Q: What are the starting sequences, and how does the binder sit?

The target, an alphaproteobacterial chemotaxis signal transduction protein: MIADNANDPIEALTFDLHGETFALEAGLVREVLDLLPETAVPGAPPFVGAVINFRGRVIPLVDLRVAFELDAPPPTIDSRIVVIEHPLDGEPTLIGLRADKVHEVTAIDRAVTEDAPRVGLKWRADFIRFLARRNGDVIVIPDLEQIFAARGQTAVVTPLHPSQS

The starting 65-residue minibinder: DRIEEFIEEIQDIIFEILMRADDDDGDDGDDDDEEFRERARRDTRGILRIFRRFFDEELDEEEAA

The predicted pose of the binder on its target:
Amino acid sequence: MIADNANDPIEALTFDLHGETFALEAGLVREVLDLLPETAVPGAPPFVGAVINFRGRVIPLVDLRVAFELDAPPPTIDSRIVVIEHPLDGEPTLIGLRADKVHEVTAIDRAVTEDAPRVGLKWRADFIRFLARRNGDVIVIPDLEQIFAARGQTAVVTPLHPSQS
Amino acid sequence: DRIEEFIEEIQDIIFEILMRADDDDGDDGDDDDEEFRERARRDTRGILRIFRRFFDEELDEEEAA
């Protein structure tokens, strides 16, 4: 149930990682693909251990399950690649994200988001921007900036910046 | 040095991917290789934006020891 436009709802693509529902702002998403052939990069960290050819561009294939220190089983028939464009170091960068299943774009009401999760045993809290609830389901909105920067840039975990209210 | 060797390896891998995907004009001449090398460099820069964050962690650990 979405209250009318009480707050700034975000349009987000929902997808599954390790049995949980995640979402990314739809404006980041360039395309959702079936699996493509992956080329392993010897010596690369498992977080980005492969690359793919997206329409004549070779882009990194990132596995967010690794970032959250979760099991990363082999892909299934439902697996997809979500291609996003995200700024890294101020430059728009194409990135493929591994998804165990992709659902649809939906509106997420930020007025009913929950504060920092008690999912710390399961999820790195500093990698989560916020949680949203939709019809009894919890949706995790990851903090891509923290995830991509997660090598000891300033130890202070930024609290939810729009904490003003 | 170690990072530079890794970068060259990535670039070579990307070059091969691009050449094979755009195969079969049968024109292996001169300019095609250079075009694919330029595209490989472009794509390598995109990938390195992610990889550098991992290399910085390795440097920090080396300094701490």

A: Two binder helices make most of the contact. Helix 1 lies against target V41 and V58, while helix 2 runs from target R57 past P60 toward L88 and F148. The structures are computed, so every binding effect here is a prediction, not a measurement.

Q: Trial 1 makes R42E/I50S/R53K in the binder. What do those residues touch?

A: R42 lies against the like-charged target R57, I50 against target V48, P60, L88 and I95, and R53 forms a salt bridge with target D89. Predicted affinity decreases sharply, and no reliable pose emerges. Serine may leave that hydrophobic patch uncovered.

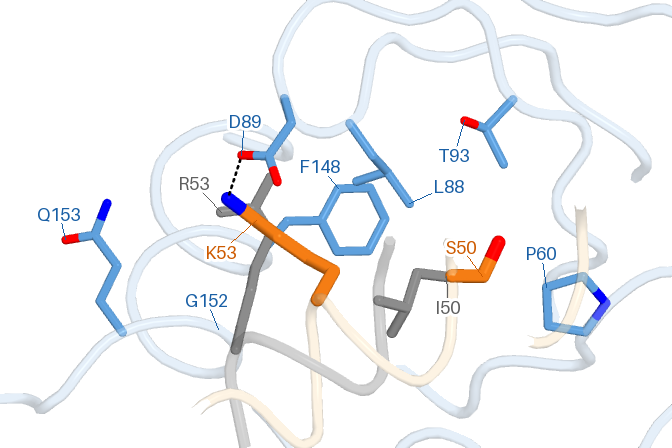
R53K and I50S near target P60, L88 and D89, with old side chains gray, new ones orange and target residues blue. Each close-up shows one of several predicted models, with close polar atoms joined by dashes; the discussion ignores those that don't recur across predictions.

Q: And trial 2, F6G/F51W/E57K?

A: F6 covers target V41, G43 and A44, F51 meets target A44 and V48, and E57 has no steady partner. The variant scores below the starting design, with its placement uncertain. Glycine removes a ring, and tryptophan may be too bulky.

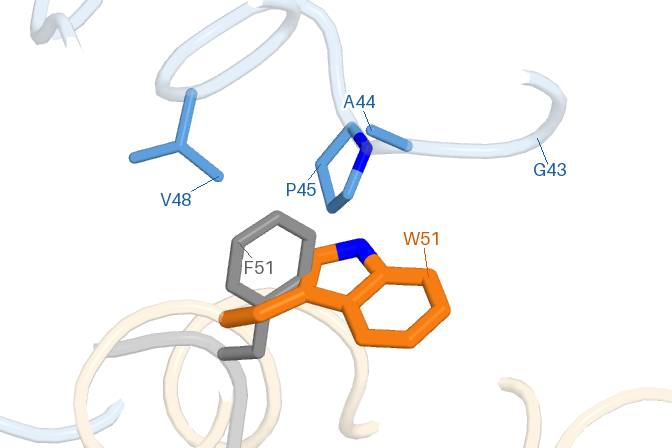
F51W near target A44, P45 and V48.

Q: What does G46Q/R49N/R53E do in trial 3?

A: G46 grazes target T93, R49 hydrogen-bonds to it, and R53 pairs with target D89. The set is predicted to be severely damaging. No dependable pose results, but glutamate could repel D89.

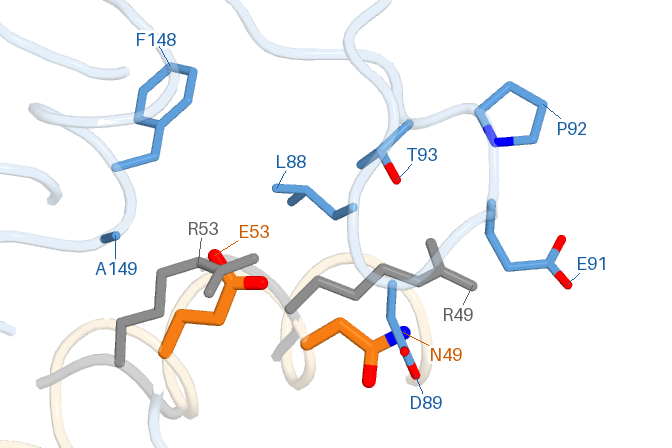
R53E and R49N near target D89, E91 and T93.

Q: Trial 4 is I10V/I17Y/R39S/R42Q.

A: I10 touches target V41, and I17 target T39, N53 and V58. R39 hydrogen-bonds to target G56's backbone, and R42 adjoins target R57. Predicted affinity is much lower. With no settled pose, the cause is unclear.

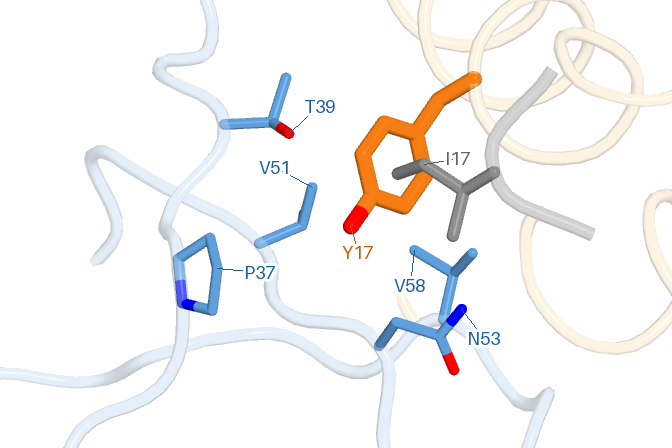
I17Y near target T39, N53 and V58.

Q: How does F6D/R52Q/F54E fare in trial 5?

A: F6 rests by target V41, F54 on target P45 and F47, and R52 has no steady contact. The mutations are predicted to destabilize the complex. The pose is uncertain, though acids probably suit these nonpolar surfaces poorly.

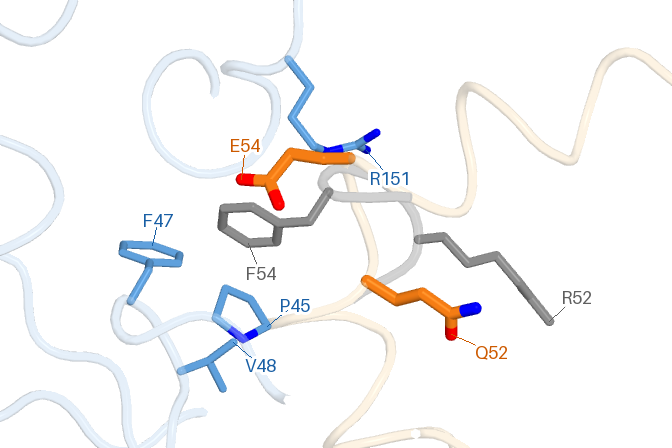
F54E and R52Q, overlaid on the starting pose, near target P45 and F47.

Q: What about trial 6, E9G/I10Q/D56L?

A: E9 brushes target P42, I10 meets target V41, and D56 forms a salt bridge with target R151. The variant scores far below the starting design and has no clear placement. Glycine may weaken the helix, and glutamine is a polar partner for valine.

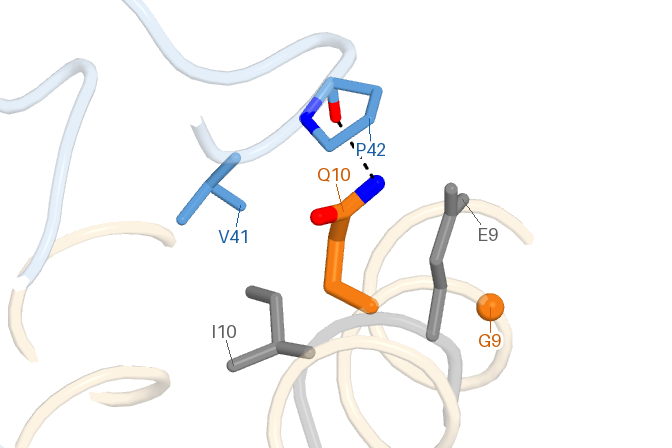
I10Q and E9G near target V41 and P42.

Q: Trial 7 brings F6L/D43Y/R49M/R53N.

A: F6 lies by target V41, while D43, R49 and R53 make polar links to target V58's backbone, T93 and D89, respectively. Predicted affinity decreases steeply. No pose is trustworthy, but losing several polar anchors could account for it.

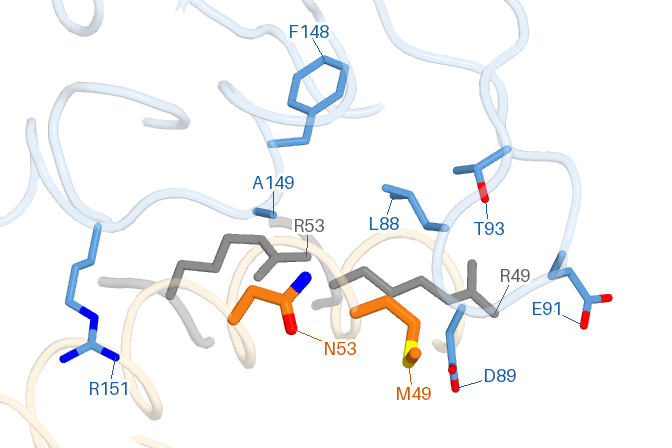
R53N and R49M near target D89, E91 and T93.

Q: What does L48M do in trial 8?

A: L48 has no steady target contact. The mutation is predicted to be advantageous, and the variant becomes the working design. M48 gains no partner and F6 loses target G43, so the contacts do not explain the improvement.

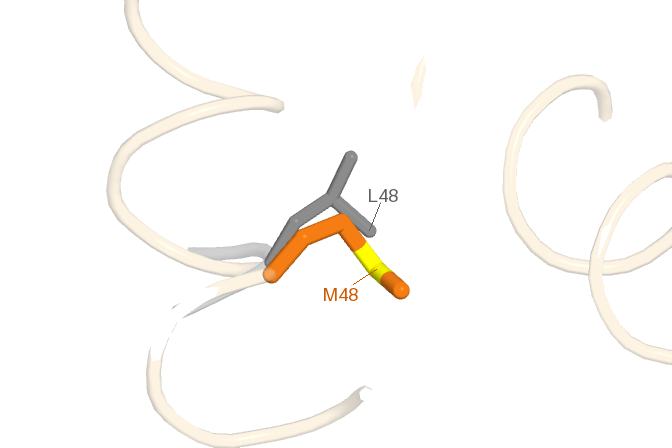
L48M, with no target residue close enough to draw.

Q: Trial 9 adds I50L/F51Y/D56K/E57P.

A: I50 sits among target V48, P60, L88 and I95, and F51 against target V41, A44 and V48. D56 now lacks a steady partner, and E57 skims target R151. Predicted affinity increases, and all four enter the working design. L50 exchanges target I95 for F148, and Y51 hydrogen-bonds to target V48's backbone, while K56 and P57 hold no steady contacts. The tyrosine hydroxyl plausibly helps, although no mutation is isolated.

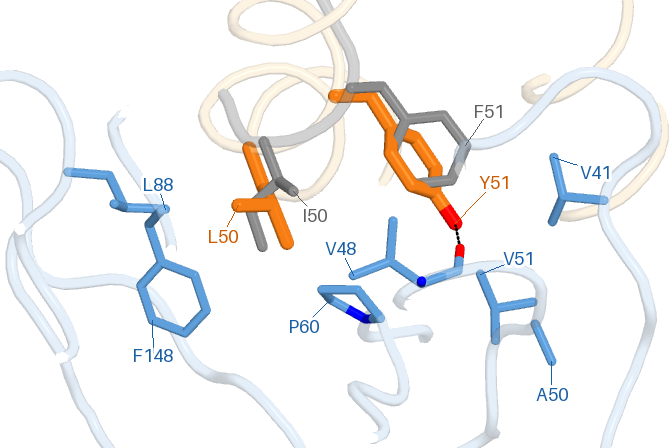
I50L and F51Y near target V48, P60 and F148.

Q: And I10E/I47N/R52K in trial 10?

A: I10 meets target V41, I47 covers target V58, I59 and P60, and R52 has no steady partner. The combination is predicted to destabilize the complex greatly, leaving no reliable pose. Polar groups at two hydrophobic sites are the likely problem.

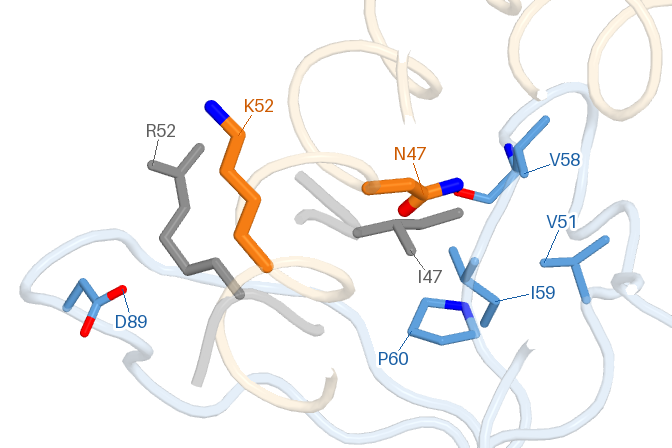
I47N and R52K near target V58, P60 and D89.

Q: Trial 11 is I17V/I47V/Y51R/F55I.

A: I17 and I47 flank target V58, Y51 bonds to target V48's backbone, and F55 grazes target G43. The variant scores far below the working design, its pose unresolved. The shorter valines and the lost ring may loosen the packing.

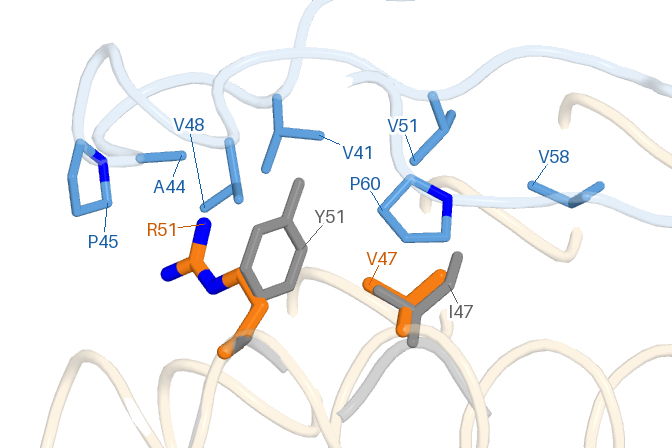
Y51R and I47V near target V48, V58 and P60.

Q: What happens with A21T/G46K/I47L/R52N in trial 12?

A: A21 and G46 only brush target N53 and T93, respectively. I47 spans target V58 to P60, and R52 is unpartnered. Predicted affinity is lower. T21 hydrogen-bonds to target N53, but K46 approaches the positive target R57, and L47 trades target V58 and I59 for V51. Repulsion and shifted packing may outweigh the new bond.

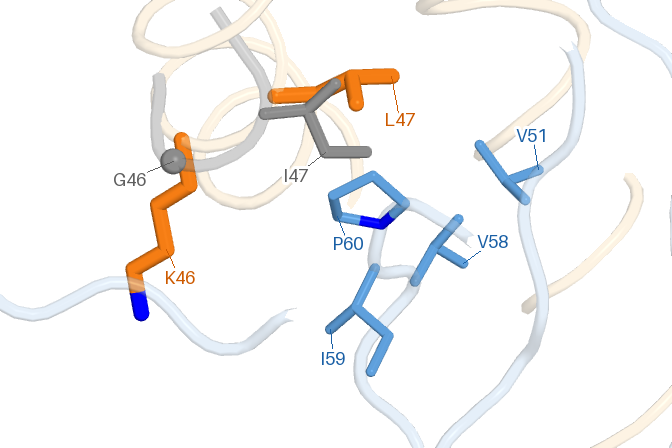
I47L and G46K near target V51, V58 and P60.

Q: How about R52H in trial 13?

A: R52 has no steady target contact. The mutation is predicted to be tolerated, scoring about level, and is not kept. H52 hydrogen-bonds to target D89 while R53 loses target L88, perhaps an even trade.

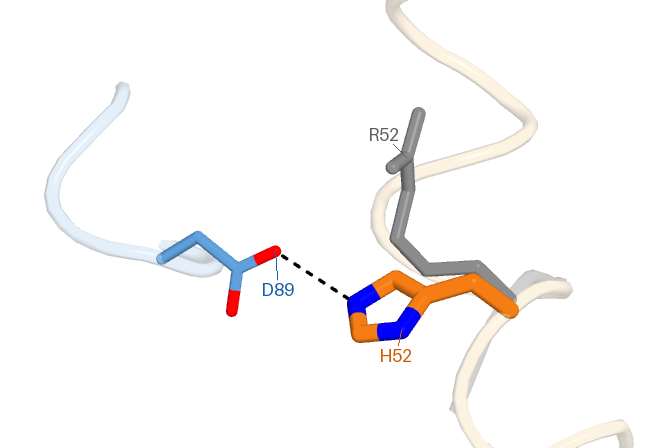
R52H near target D89.

Q: Trial 14 makes R49K/L50F/Y51H.

A: R49 touches target L88, E91 and T93, L50 target V48, P60, L88 and F148, and Y51 target A44, P45 and V48. Predicted affinity decreases greatly. K49 forms a salt bridge with target E91 but loses T93. F50 reaches additional target residues, and H51 keeps the backbone bond but loses A44 and P45. Binder I47 and F54 also lose contacts, suggesting that the larger F50 displaces the helix.

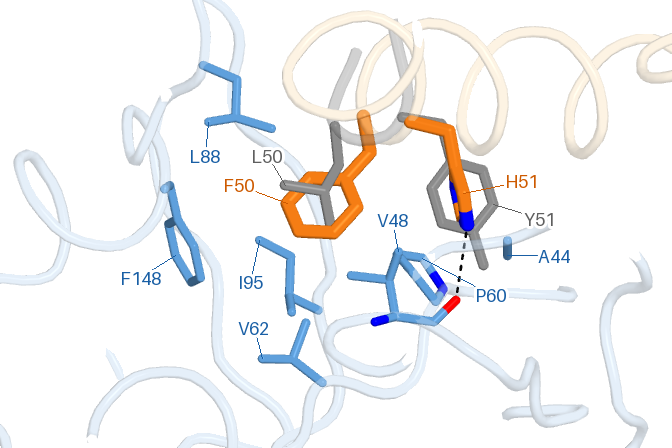
L50F and Y51H near target V48, V62 and F148.

Q: What does D43W do in trial 15?

A: D43 lies against target R57 and V58, hydrogen-bonding to the latter's backbone. The mutation is predicted to be highly damaging. W43 touches both but loses the bond, and binder R49 and R53 lose hydrogen bonds too. A small polar anchor here probably helps position all of helix 2.

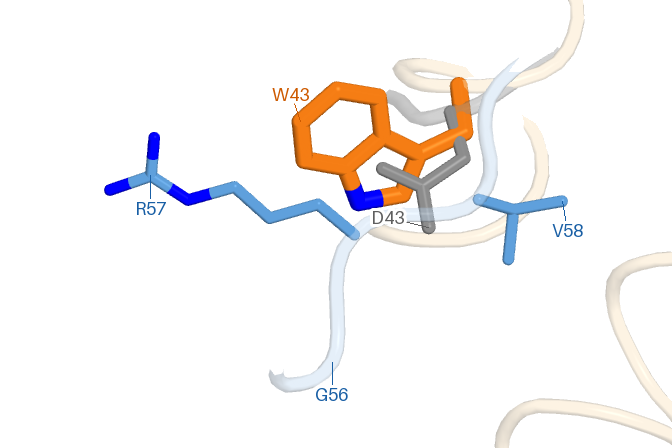
D43W near target G56, R57 and V58.

Q: And trial 16, F6W?

A: F6 covers target V41, G43 and A44. Predicted affinity is essentially unchanged, so phenylalanine stays. W6 loses target V41 but hydrogen-bonds to target P42's backbone. This loop seems to accommodate either large ring.

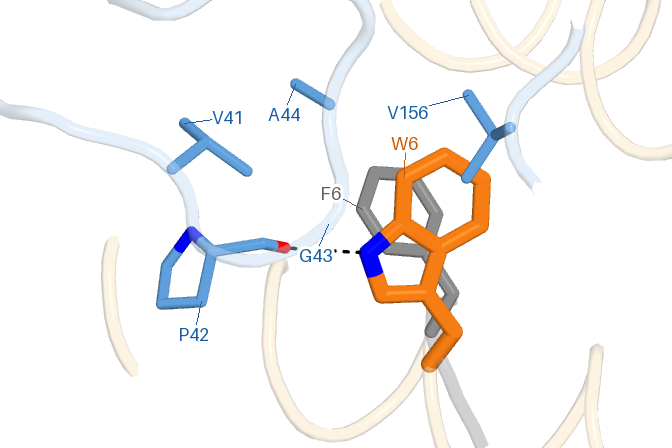
F6W near target V41, P42, G43 and A44.

Q: Trial 17 is I13A/L50V/R53E/F54H.

A: I13 skims target T39, A40 and P42, and L50 fills the patch around target P60. R53 pairs with target D89, and F54 touches target P45, F47, A150 and Q153. The variant scores far below the working design. A13 has no steady contact, V50 keeps only target V48, E53 loses the salt bridge, and H54 keeps just P45 and F47. Smaller side chains and reversed charge probably both contribute.

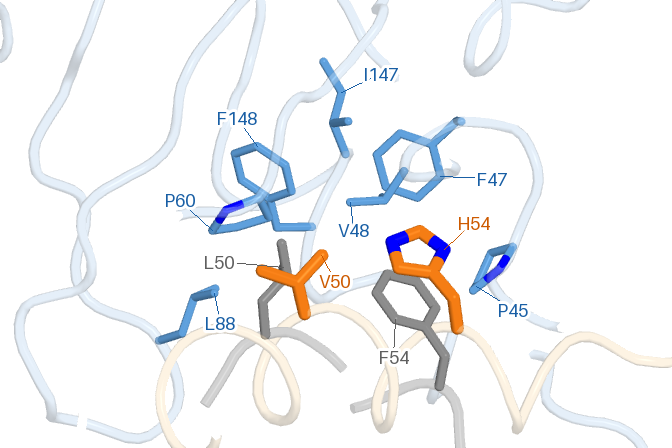
F54H and L50V near target F47, V48 and P60.

Q: What about I10L/I14A/I47M in trial 18?

A: I10 meets target V41, I14 target V58, and I47 target V58, I59 and P60. The set is predicted to stabilize the complex and joins the working design. L10 and A14 keep those partners, M47 adds target V51, and binder I13 settles against target T39 and V41. Flexible methionine may fit better than the branched residues tried, though credit cannot be divided.

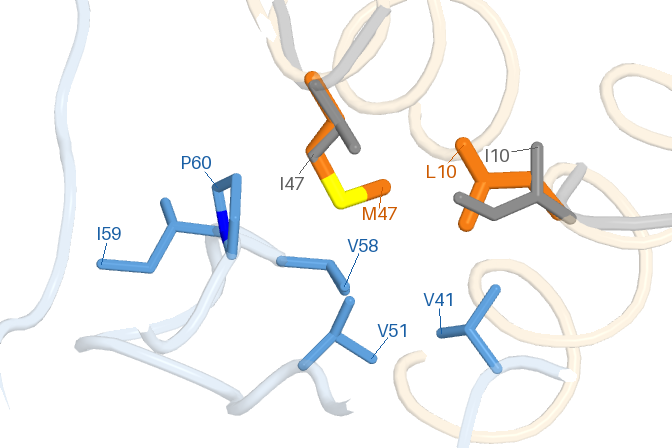
I47M and I10L near target V41, V51 and V58.

Q: Which design is best overall?

A: That one, carrying I10L/I14A/I47M/L48M/I50L/F51Y/D56K/E57P. Its predicted affinity is far higher than the starting design's, and its interface is modelled with confidence.

The final sequence: DRIEEFIEELQDIAFEILMRADDDDGDDGDDDDEEFRERARRDTRGMMRLYRRFFKPELDEEEAA

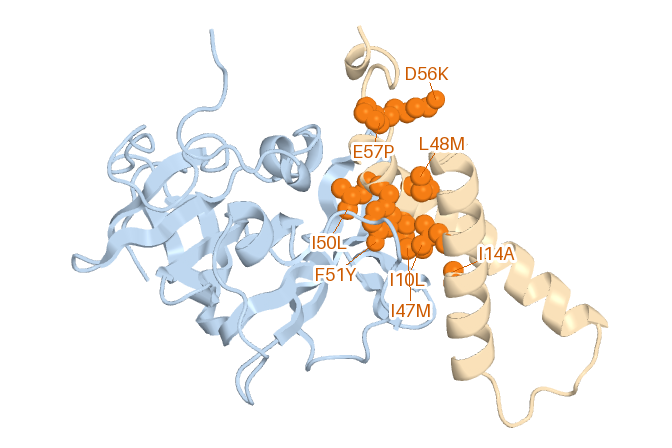
The final complex, with the target pale blue, the binder pale orange and mutated side chains as orange spheres.

Q: What does this target want from a binder?

A: The predictions favor a well-fitted hydrophobic center: binder M47 on target V51 and V58 to P60, L50 by target L88 and F148, and Y51 bonding to target V48's backbone. Around it they favor large rings at binder positions 6 and 54, and aliphatic residues at 10, 13 and 17. The preferred polar anchors are binder D43 at target R57 and V58, R49 at target T93, and R53 at target D89.

They disfavor bulk at binder position 43, polar residues at 10, 47 or 50, an undersized or oversized residue at 50, and an acid at 53. Of these warnings, only the one for 43 rests on a single mutation; the rest are inferred from combinations.